# Mutational analysis of a minibinder against a Leuconostoc group-specific protein

The target is a group-specific protein from Leuconostoc, or possibly one domain of it. Its binding site is a hydrophobic β-strand flanked by helices and loops.

Target sequence: MRTYNWTVNKKADSIKKLREIANDELQGVEQADFLVFIFPSGKGANIEFGIATALKKRIYILDVNNEIENFNLTSTFYFMDNVKSFKGNQDDFAKFIIDCETK

Starting binder, 78 residues: MEEEERRRPVRLSFDSDDDSRIYEVGGRLFRVEYSLTDNSVTFELISGGKEIRVVIFSLNRPIAVELIRRLLRAVAEQ

Computed backbone of the complex, before any changes:
């Protein structure tokens, strides 16, 4: 089994680079048909979650450790109307998403 | 002969920041394009021409990669 840690290779060494990265990320959210959020995630992803909600995007959360209702880890945005969270394995999660997107 | 490398089952990897490859899943061909800059993947069922762009936010790359494979399989089975 091959495992990688997802290392976001978006290192910035200048404010100009930070702006470029931010604009690229915003464009990605704007162009998405839907988004997937693997809980828990980082600061940037949570900001983009909020942007996606403002754009009325459908968001699917995989709650890997069943911790999304832990008030020390959660966010009020995870429970808004555009969001569907899922507890289970990745196969069932993929089927869940496709069922929702084909209805 | 010219399409031999493209017809082999290809394990999705994130060896570069951006890439576009054709993958075979469930007997169907998909064009999969990903961008680590955008945290995004798009795929198109080549026979149907539909493009789906998905953004995946994850600190866990193995989970994200496996989910992409599962999504492709689920679409191929429809």
């Amino acid at each position: 089994m091959r495992t990688y840690n997802w290392t976001v290779n978006k290192k910035a060494d200048s404010i100009k680079k930070l702006r470029e990265i931010a604009n690229d990320e915003l464009q990605g959210v704007e162009q998405a048909d839907f988004l997937v959020f693997i809980f828990p995630s980082g600061k940037g992803a949570n900001i983009e979650f909020g942007i996606a909600t403002a754009l009325k995007k459908r968001i699917y959360i995989l709650d890997v450790n069943n911790e999304i209702e832990n008030f020390n880890l959660t966010s009020t945005f995870y429970f808004m109307d555009n969001v569907k969270s899922f507890k289970g394995n990745q196969d069932d999660f993929a089927k869940f998403i496709i069922d929702c997107e084909t209805k | 002969m010219e399409e031999e490398e493209r017809r082999r089952p290809v394990r999705l990897s994130f060896d570069s920041d951006d890439d576009s490859r054709i993958y075979e899943v469930g007997g169907r061909l998909f064009r999969v394009e990903y961008s680590l800059t955008d945290n995004s993947v798009t795929f198109e069922l080549i026979s149907g021409g539909k493009e789906i762009r998905v953004v995946i936010f994850s600190l866990n790359r193995p989970i994200a990669v496996e989910l992409i494979r599962r999504l492709l399989r689920a679409v191929a089975e429809q």

All structures and binding effects, however plausible, are computed rather than measured.

Initially, binder strand 4 pairs through backbone hydrogen bonds with the target from Asp33 to Ile38, while binder helix 2 lies along the target helix from Gln90 to Ile98. Each candidate mutates the current lead, the best binder design so far.

## 1. S58N+I63N

With S58N+I63N, predicted binding drops. Both original residues contact target Ile38, and binder Ile63 also reaches target Val64 and Gln90. The variant cannot be placed reliably. Polar amides may suit this largely hydrophobic patch poorly.

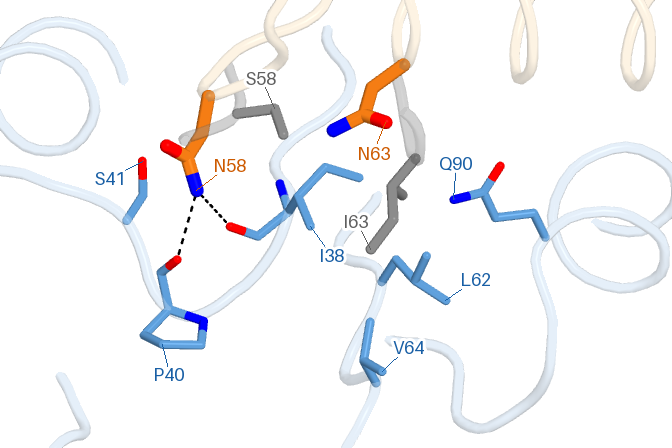
S58N+I63N near target Ile38, Val64 and Gln90, with old side chains gray, new ones orange and target residues blue. Each close-up shows one of several predicted models, with close polar atoms joined by dashes; the text counts only contacts that most of the models share.

## 2. F14Q+P62I

F14Q+P62I probably gives a worse binder. Neither original residue touches the target consistently, and the variant's placement is uncertain, so contacts offer no explanation.

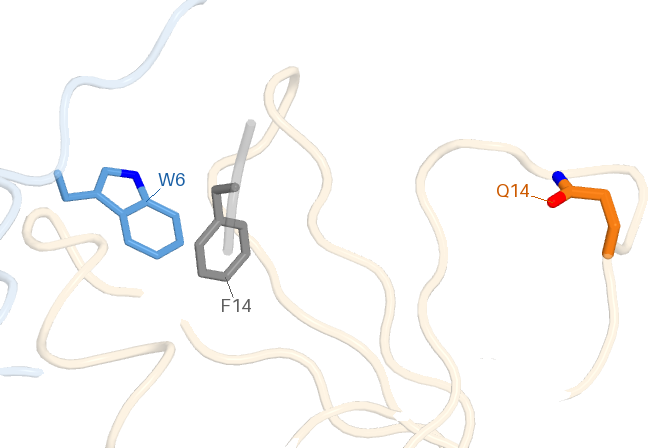
F14Q near target Trp6, with the variant overlaid on the earlier pose.

## 3. R70K+Q78T

Relative to the current lead, R70K+Q78T makes an equivalent binder in the model. Binder Lys70 keeps the salt bridge to target Asp91, while the shorter Thr78 only grazes target Ile98. The pose shifts, and neither mutation is kept.

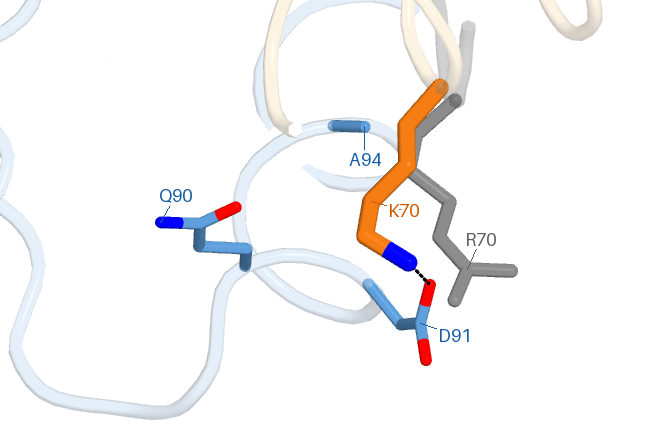
R70K beside target Gln90, Asp91 and Ala94.

## 4. D38P+L67M

The outcome of D38P+L67M is a large predicted gain in binding. Binder Asp38 only brushes target Lys10 and Glu25, whereas proline rests against target Trp6 and Ile21. Binder Met67 retains leucine's contacts with target Phe93 and Ala94, loses Val36 and lies against Gln90 as the pose shifts.

Replacing an acid near target Glu25 with a nonpolar ring may help, as may methionine's flexibility, but their contributions are not separated. This candidate becomes the current lead.

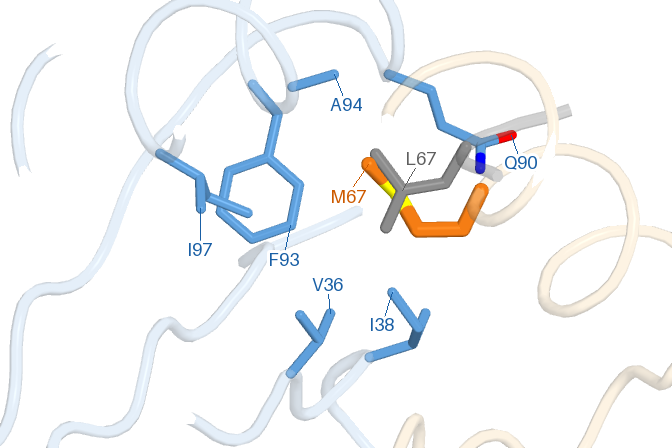
L67M among target Val36, Gln90, Phe93 and Ala94.

## 5. L36V+V54F

In the modelled complex, L36V+V54F binds far less favorably than the current lead. Binder position 36 has no stable target contact in either design, and Phe54, like valine, meets target Phe34. Crowding by the larger ring or altered binder packing is possible, but the contacts do not explain the loss.

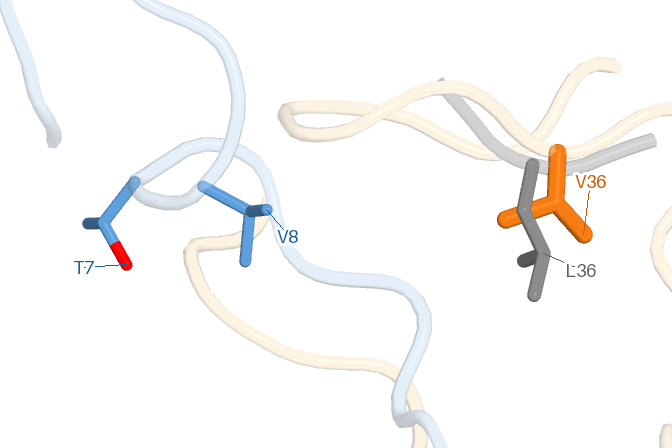
L36V near target Thr7 and Val8.

## 6. F57A+L59E

With F57A+L59E, predicted binding rises. Binder Ala57 preserves the strand pairing and contacts with target Leu35, Phe37 and Ala45. It gives up target Glu48, which now hydrogen-bonds to binder Ser40. Where binder Leu59 simply touches target Ser41, glutamate hydrogen-bonds to that serine and to the backbone of Gly42 and Ala45.

A carboxylate plausibly suits this spot, where a target helix begins and backbone NH groups tend to be exposed. Both mutations are carried forward.

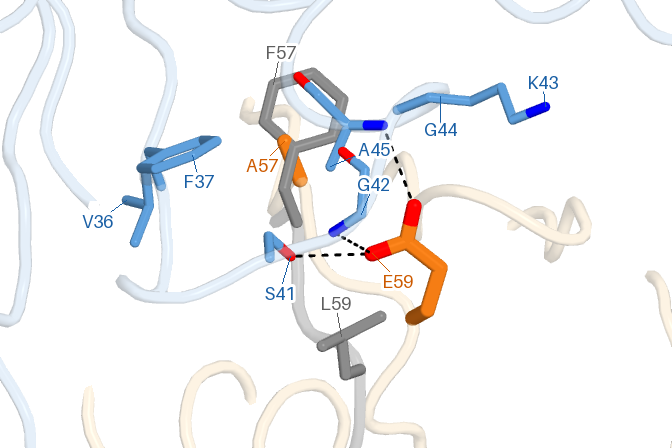
F57A+L59E beside target Phe37, Ser41, Gly42 and Ala45.

## 7. V55I

V55I is predicted to be a neutral change. Isoleucine keeps valine's backbone pairing and its contacts with target Gly28, Val29 and Leu35, and adds Ala32. The extra methyl group appears tolerated but is not adopted.

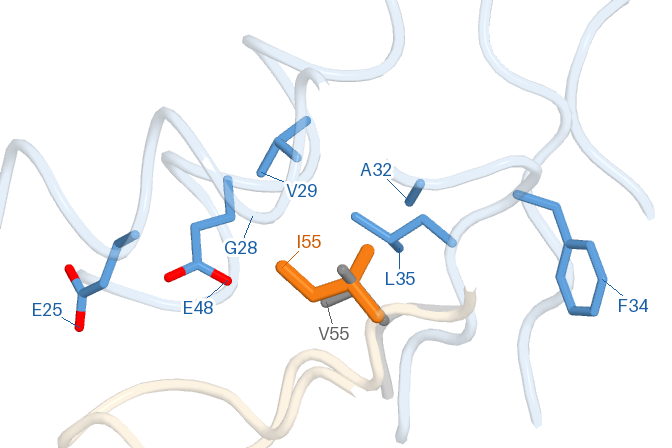
V55I among target Gly28, Val29, Ala32 and Leu35.

## 8. I56L+E66Q

Relative to the current lead, I56L+E66Q makes a poorer binder in the model. Binder Leu56 still meets target Val36, and Gln66 gains a hydrogen bond to target Gln90, while binder Ile63 loses its own. Leucine may support the strand less well than β-branched isoleucine, although either mutation could be responsible.

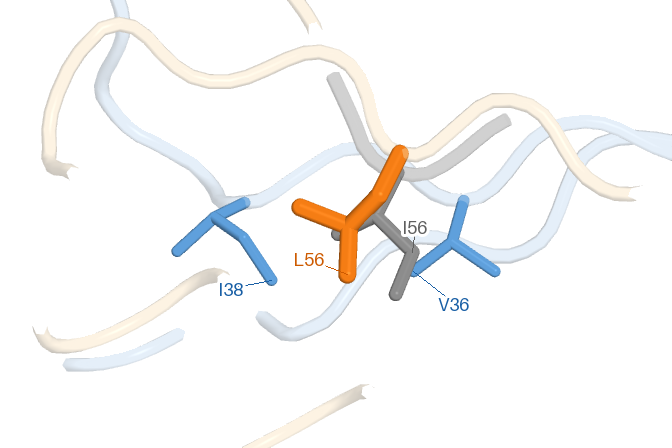
I56L beside target Val36 and Ile38.

## 9. V32Y+I63N

The outcome of V32Y+I63N is a predicted loss of binding. Binder position 32 stays out of steady contact, while Asn63 only skims target Ile38 and Gln90, both engaged by isoleucine. As in candidate 1, lost hydrophobic contact is a plausible cause, though I63N is not isolated.

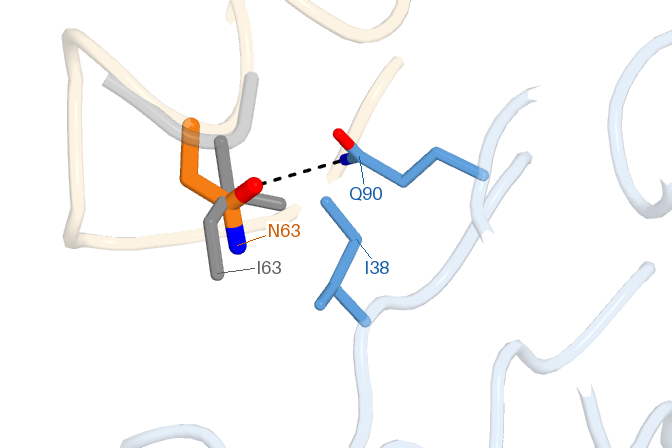
I63N beside target Ile38 and Gln90.

## 10. R70N

In the modelled complex, R70N binds about as favorably as the current lead. Asparagine gives up the salt bridge to target Asp91 but hydrogen-bonds to target Gln90, which may compensate. The lead retains arginine.

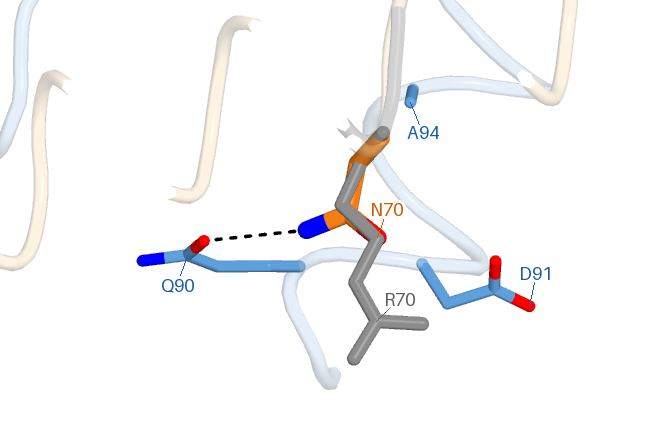
R70N near target Gln90, Asp91 and Ala94.

## 11. E66L

With E66L, predicted binding holds steady. Leucine rests against target Gln90 as glutamate does, suggesting that this contact needs no charge. The lead is unchanged.

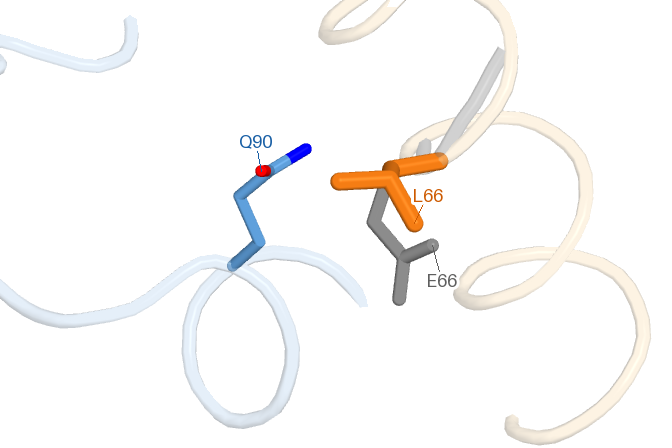
E66L beside target Gln90.

## 12. R53Q+V54I

R53Q+V54I is probably neutral for modelled binding. Binder Gln53 preserves the contact with target Gln31 and the backbone bonds to Asp33, and Ile54 still meets target Phe34. Unlike phenylalanine in candidate 5, isoleucine remains compact and β-branched, which may explain the tolerance. Neither mutation is kept.

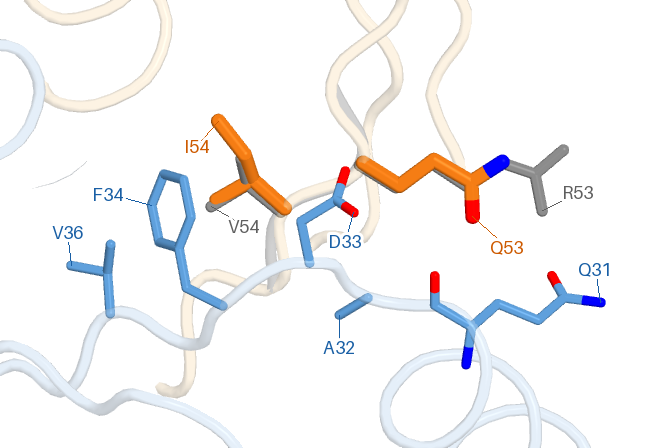
R53Q+V54I along target Gln31, Asp33 and Phe34.

## 13. I52V+M67K

Relative to the current lead, I52V+M67K makes a far poorer binder in the model, with no dependable placement. Binder Ile52 is peripheral, whereas Met67 sits against target Gln90, Phe93 and Ala94. Introducing a charge into this largely nonpolar site is the likelier cause.

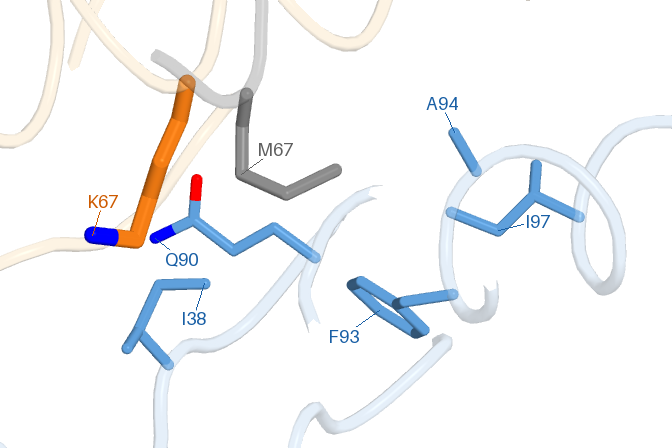
M67K among target Ile38, Phe93, Ala94 and Ile97.

## 14. I52N+S58I

The outcome of I52N+S58I is no real change in predicted binding. Binder Asn52 engages target Asp33 and Phe34 more fully, and Ile58 keeps serine's contact with target Ile38. Binder Val55 trades target Gly28 and Val29 for Ala32, so gains and losses may cancel. The lead stands.

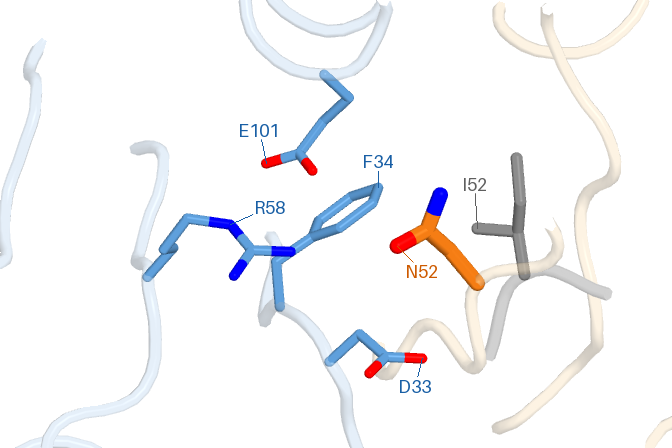
I52N near target Asp33 and Phe34.

## 15. E59L+M67L

In the modelled complex, E59L+M67L binds far less favorably than the current lead. Both mutations restore starting residues. Binder Leu59 loses the hydrogen bonds to target Ser41, Gly42 and Ala45, while Leu67 still contacts target Phe93 and Ala94. The lost polar network offers the clearer explanation, but methionine may matter too.

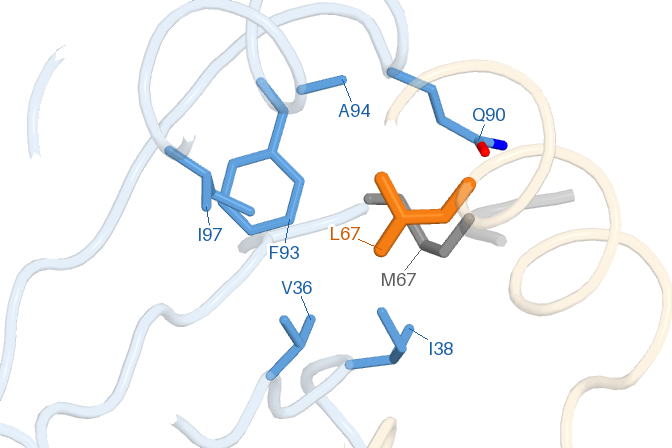
M67L among target Val36, Gln90, Phe93 and Ala94.

## 16. T37R

With T37R, predicted binding rises. Threonine hydrogen-bonds to target Glu25, whereas arginine lies against it and reaches target Asp24 to form a salt bridge. A long, positive side chain appears to complement this acidic helix face, even though binder Glu59 loses its bond to target Ser41. This candidate becomes the current lead.

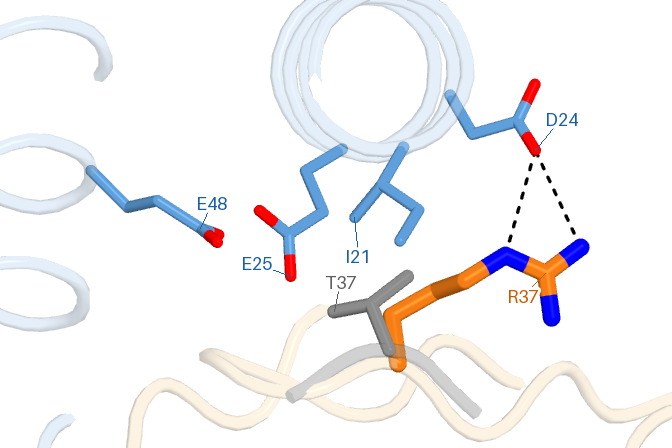
T37R near target Ile21, Asp24 and Glu25.

## 17. R53Q+I63S

R53Q+I63S is predicted to give a much worse binder. Binder Gln53 keeps the backbone bonds to target Asp33 but loses arginine's hydrogen bond and packing with Gln31. The small, polar Ser63 scarcely reaches target Ile38. Tolerance of R53Q in candidate 12 points toward I63S, although that comparison involves an earlier lead.

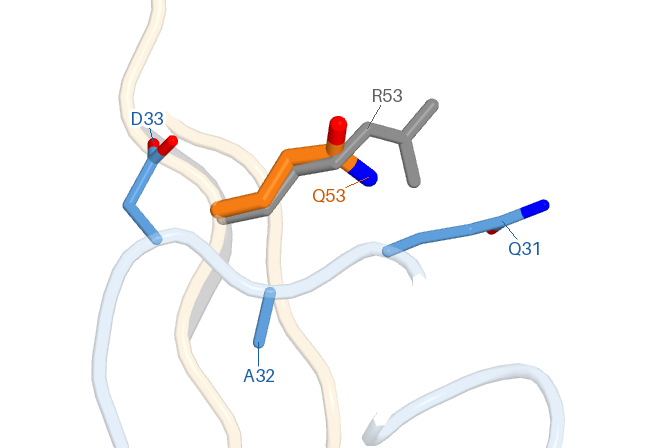
R53Q beside target Gln31, Ala32 and Asp33.

## 18. S47I+S58N

Relative to the current lead, S47I+S58N makes a poorer binder in the model. Binder Ile47 newly contacts target Phe34, Ile98 and Glu101, and Asn58 adds hydrogen bonds to target Ser41 and the Ile38 backbone. However, binder Val55 loses target Gly28 and Val29, and Ala57 loses target Phe37. The same losses are tolerated in candidate 14, so the cause remains unclear.

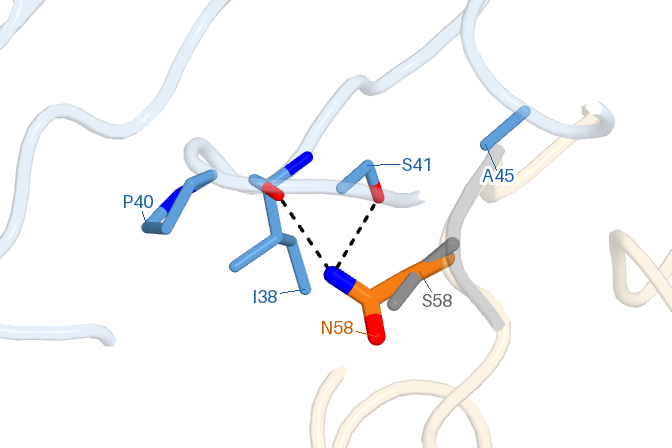
S58N near target Ile38, Pro40 and Ser41.

## 19. R70N+A74Y

The outcome of R70N+A74Y is a predicted loss of binding. Binder Tyr74 keeps alanine's contacts with target Ala94, Lys95 and Ile98 and hydrogen-bonds to Asp91. Binder Asn70 loses the salt bridge without gaining the bond to target Gln90 seen in candidate 10. The bulky tyrosine may prevent that compensation.

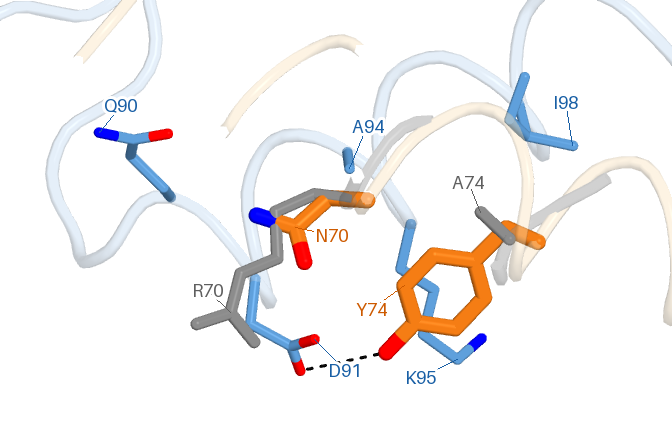
R70N+A74Y along target Gln90, Asp91, Ala94, Lys95 and Ile98.

## Final design and target preferences

The best design is candidate 16, which carries T37R+D38P+F57A+L59E+L67M. It is predicted to bind far better than the starting binder, and its interface is modelled with confidence.

Final sequence: MEEEERRRPVRLSFDSDDDSRIYEVGGRLFRVEYSLRPNSVTFELISGGKEIRVVIASENRPIAVEMIRRLLRAVAEQ

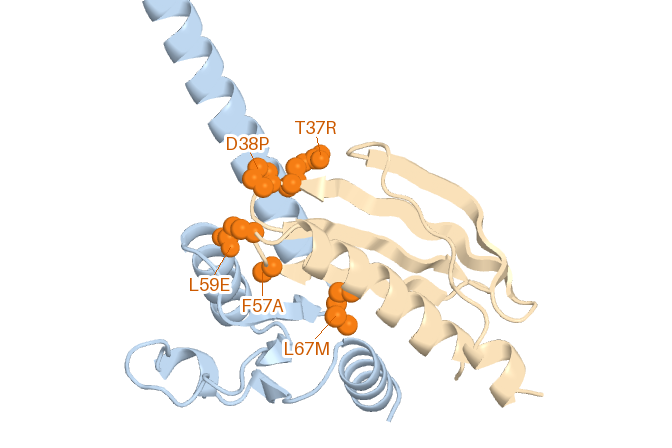
The final complex, with the target pale blue, the binder pale orange and the mutated side chains as orange spheres.

The predictions favor a binder whose positions 53–57 pair with the target strand, with compact β-branched side chains at 54–56 and alanine sufficing at 57. On binder helix 2, they favor hydrophobic residues: Ile63 against target Ile38 and Met67 against target Phe93 and Ala94. Binder Leu71, Ala74 and Val75 extend this surface to target Ile98.

Around that core, the favored design places Arg37 by target Asp24 and Glu25, Pro38 against target Ile21, and Glu59 at the target backbone from Gly42 to Ala45. Of these, only the benefit of Arg37 is isolated. Binder positions 66 and 70 each tolerate losing their charge.

The predictions argue against polar residues at binder position 63, lysine at 67, leucine at 56 or 59, asparagine at 58, and large aromatics at 54 or 74, although each warning rests on paired mutations.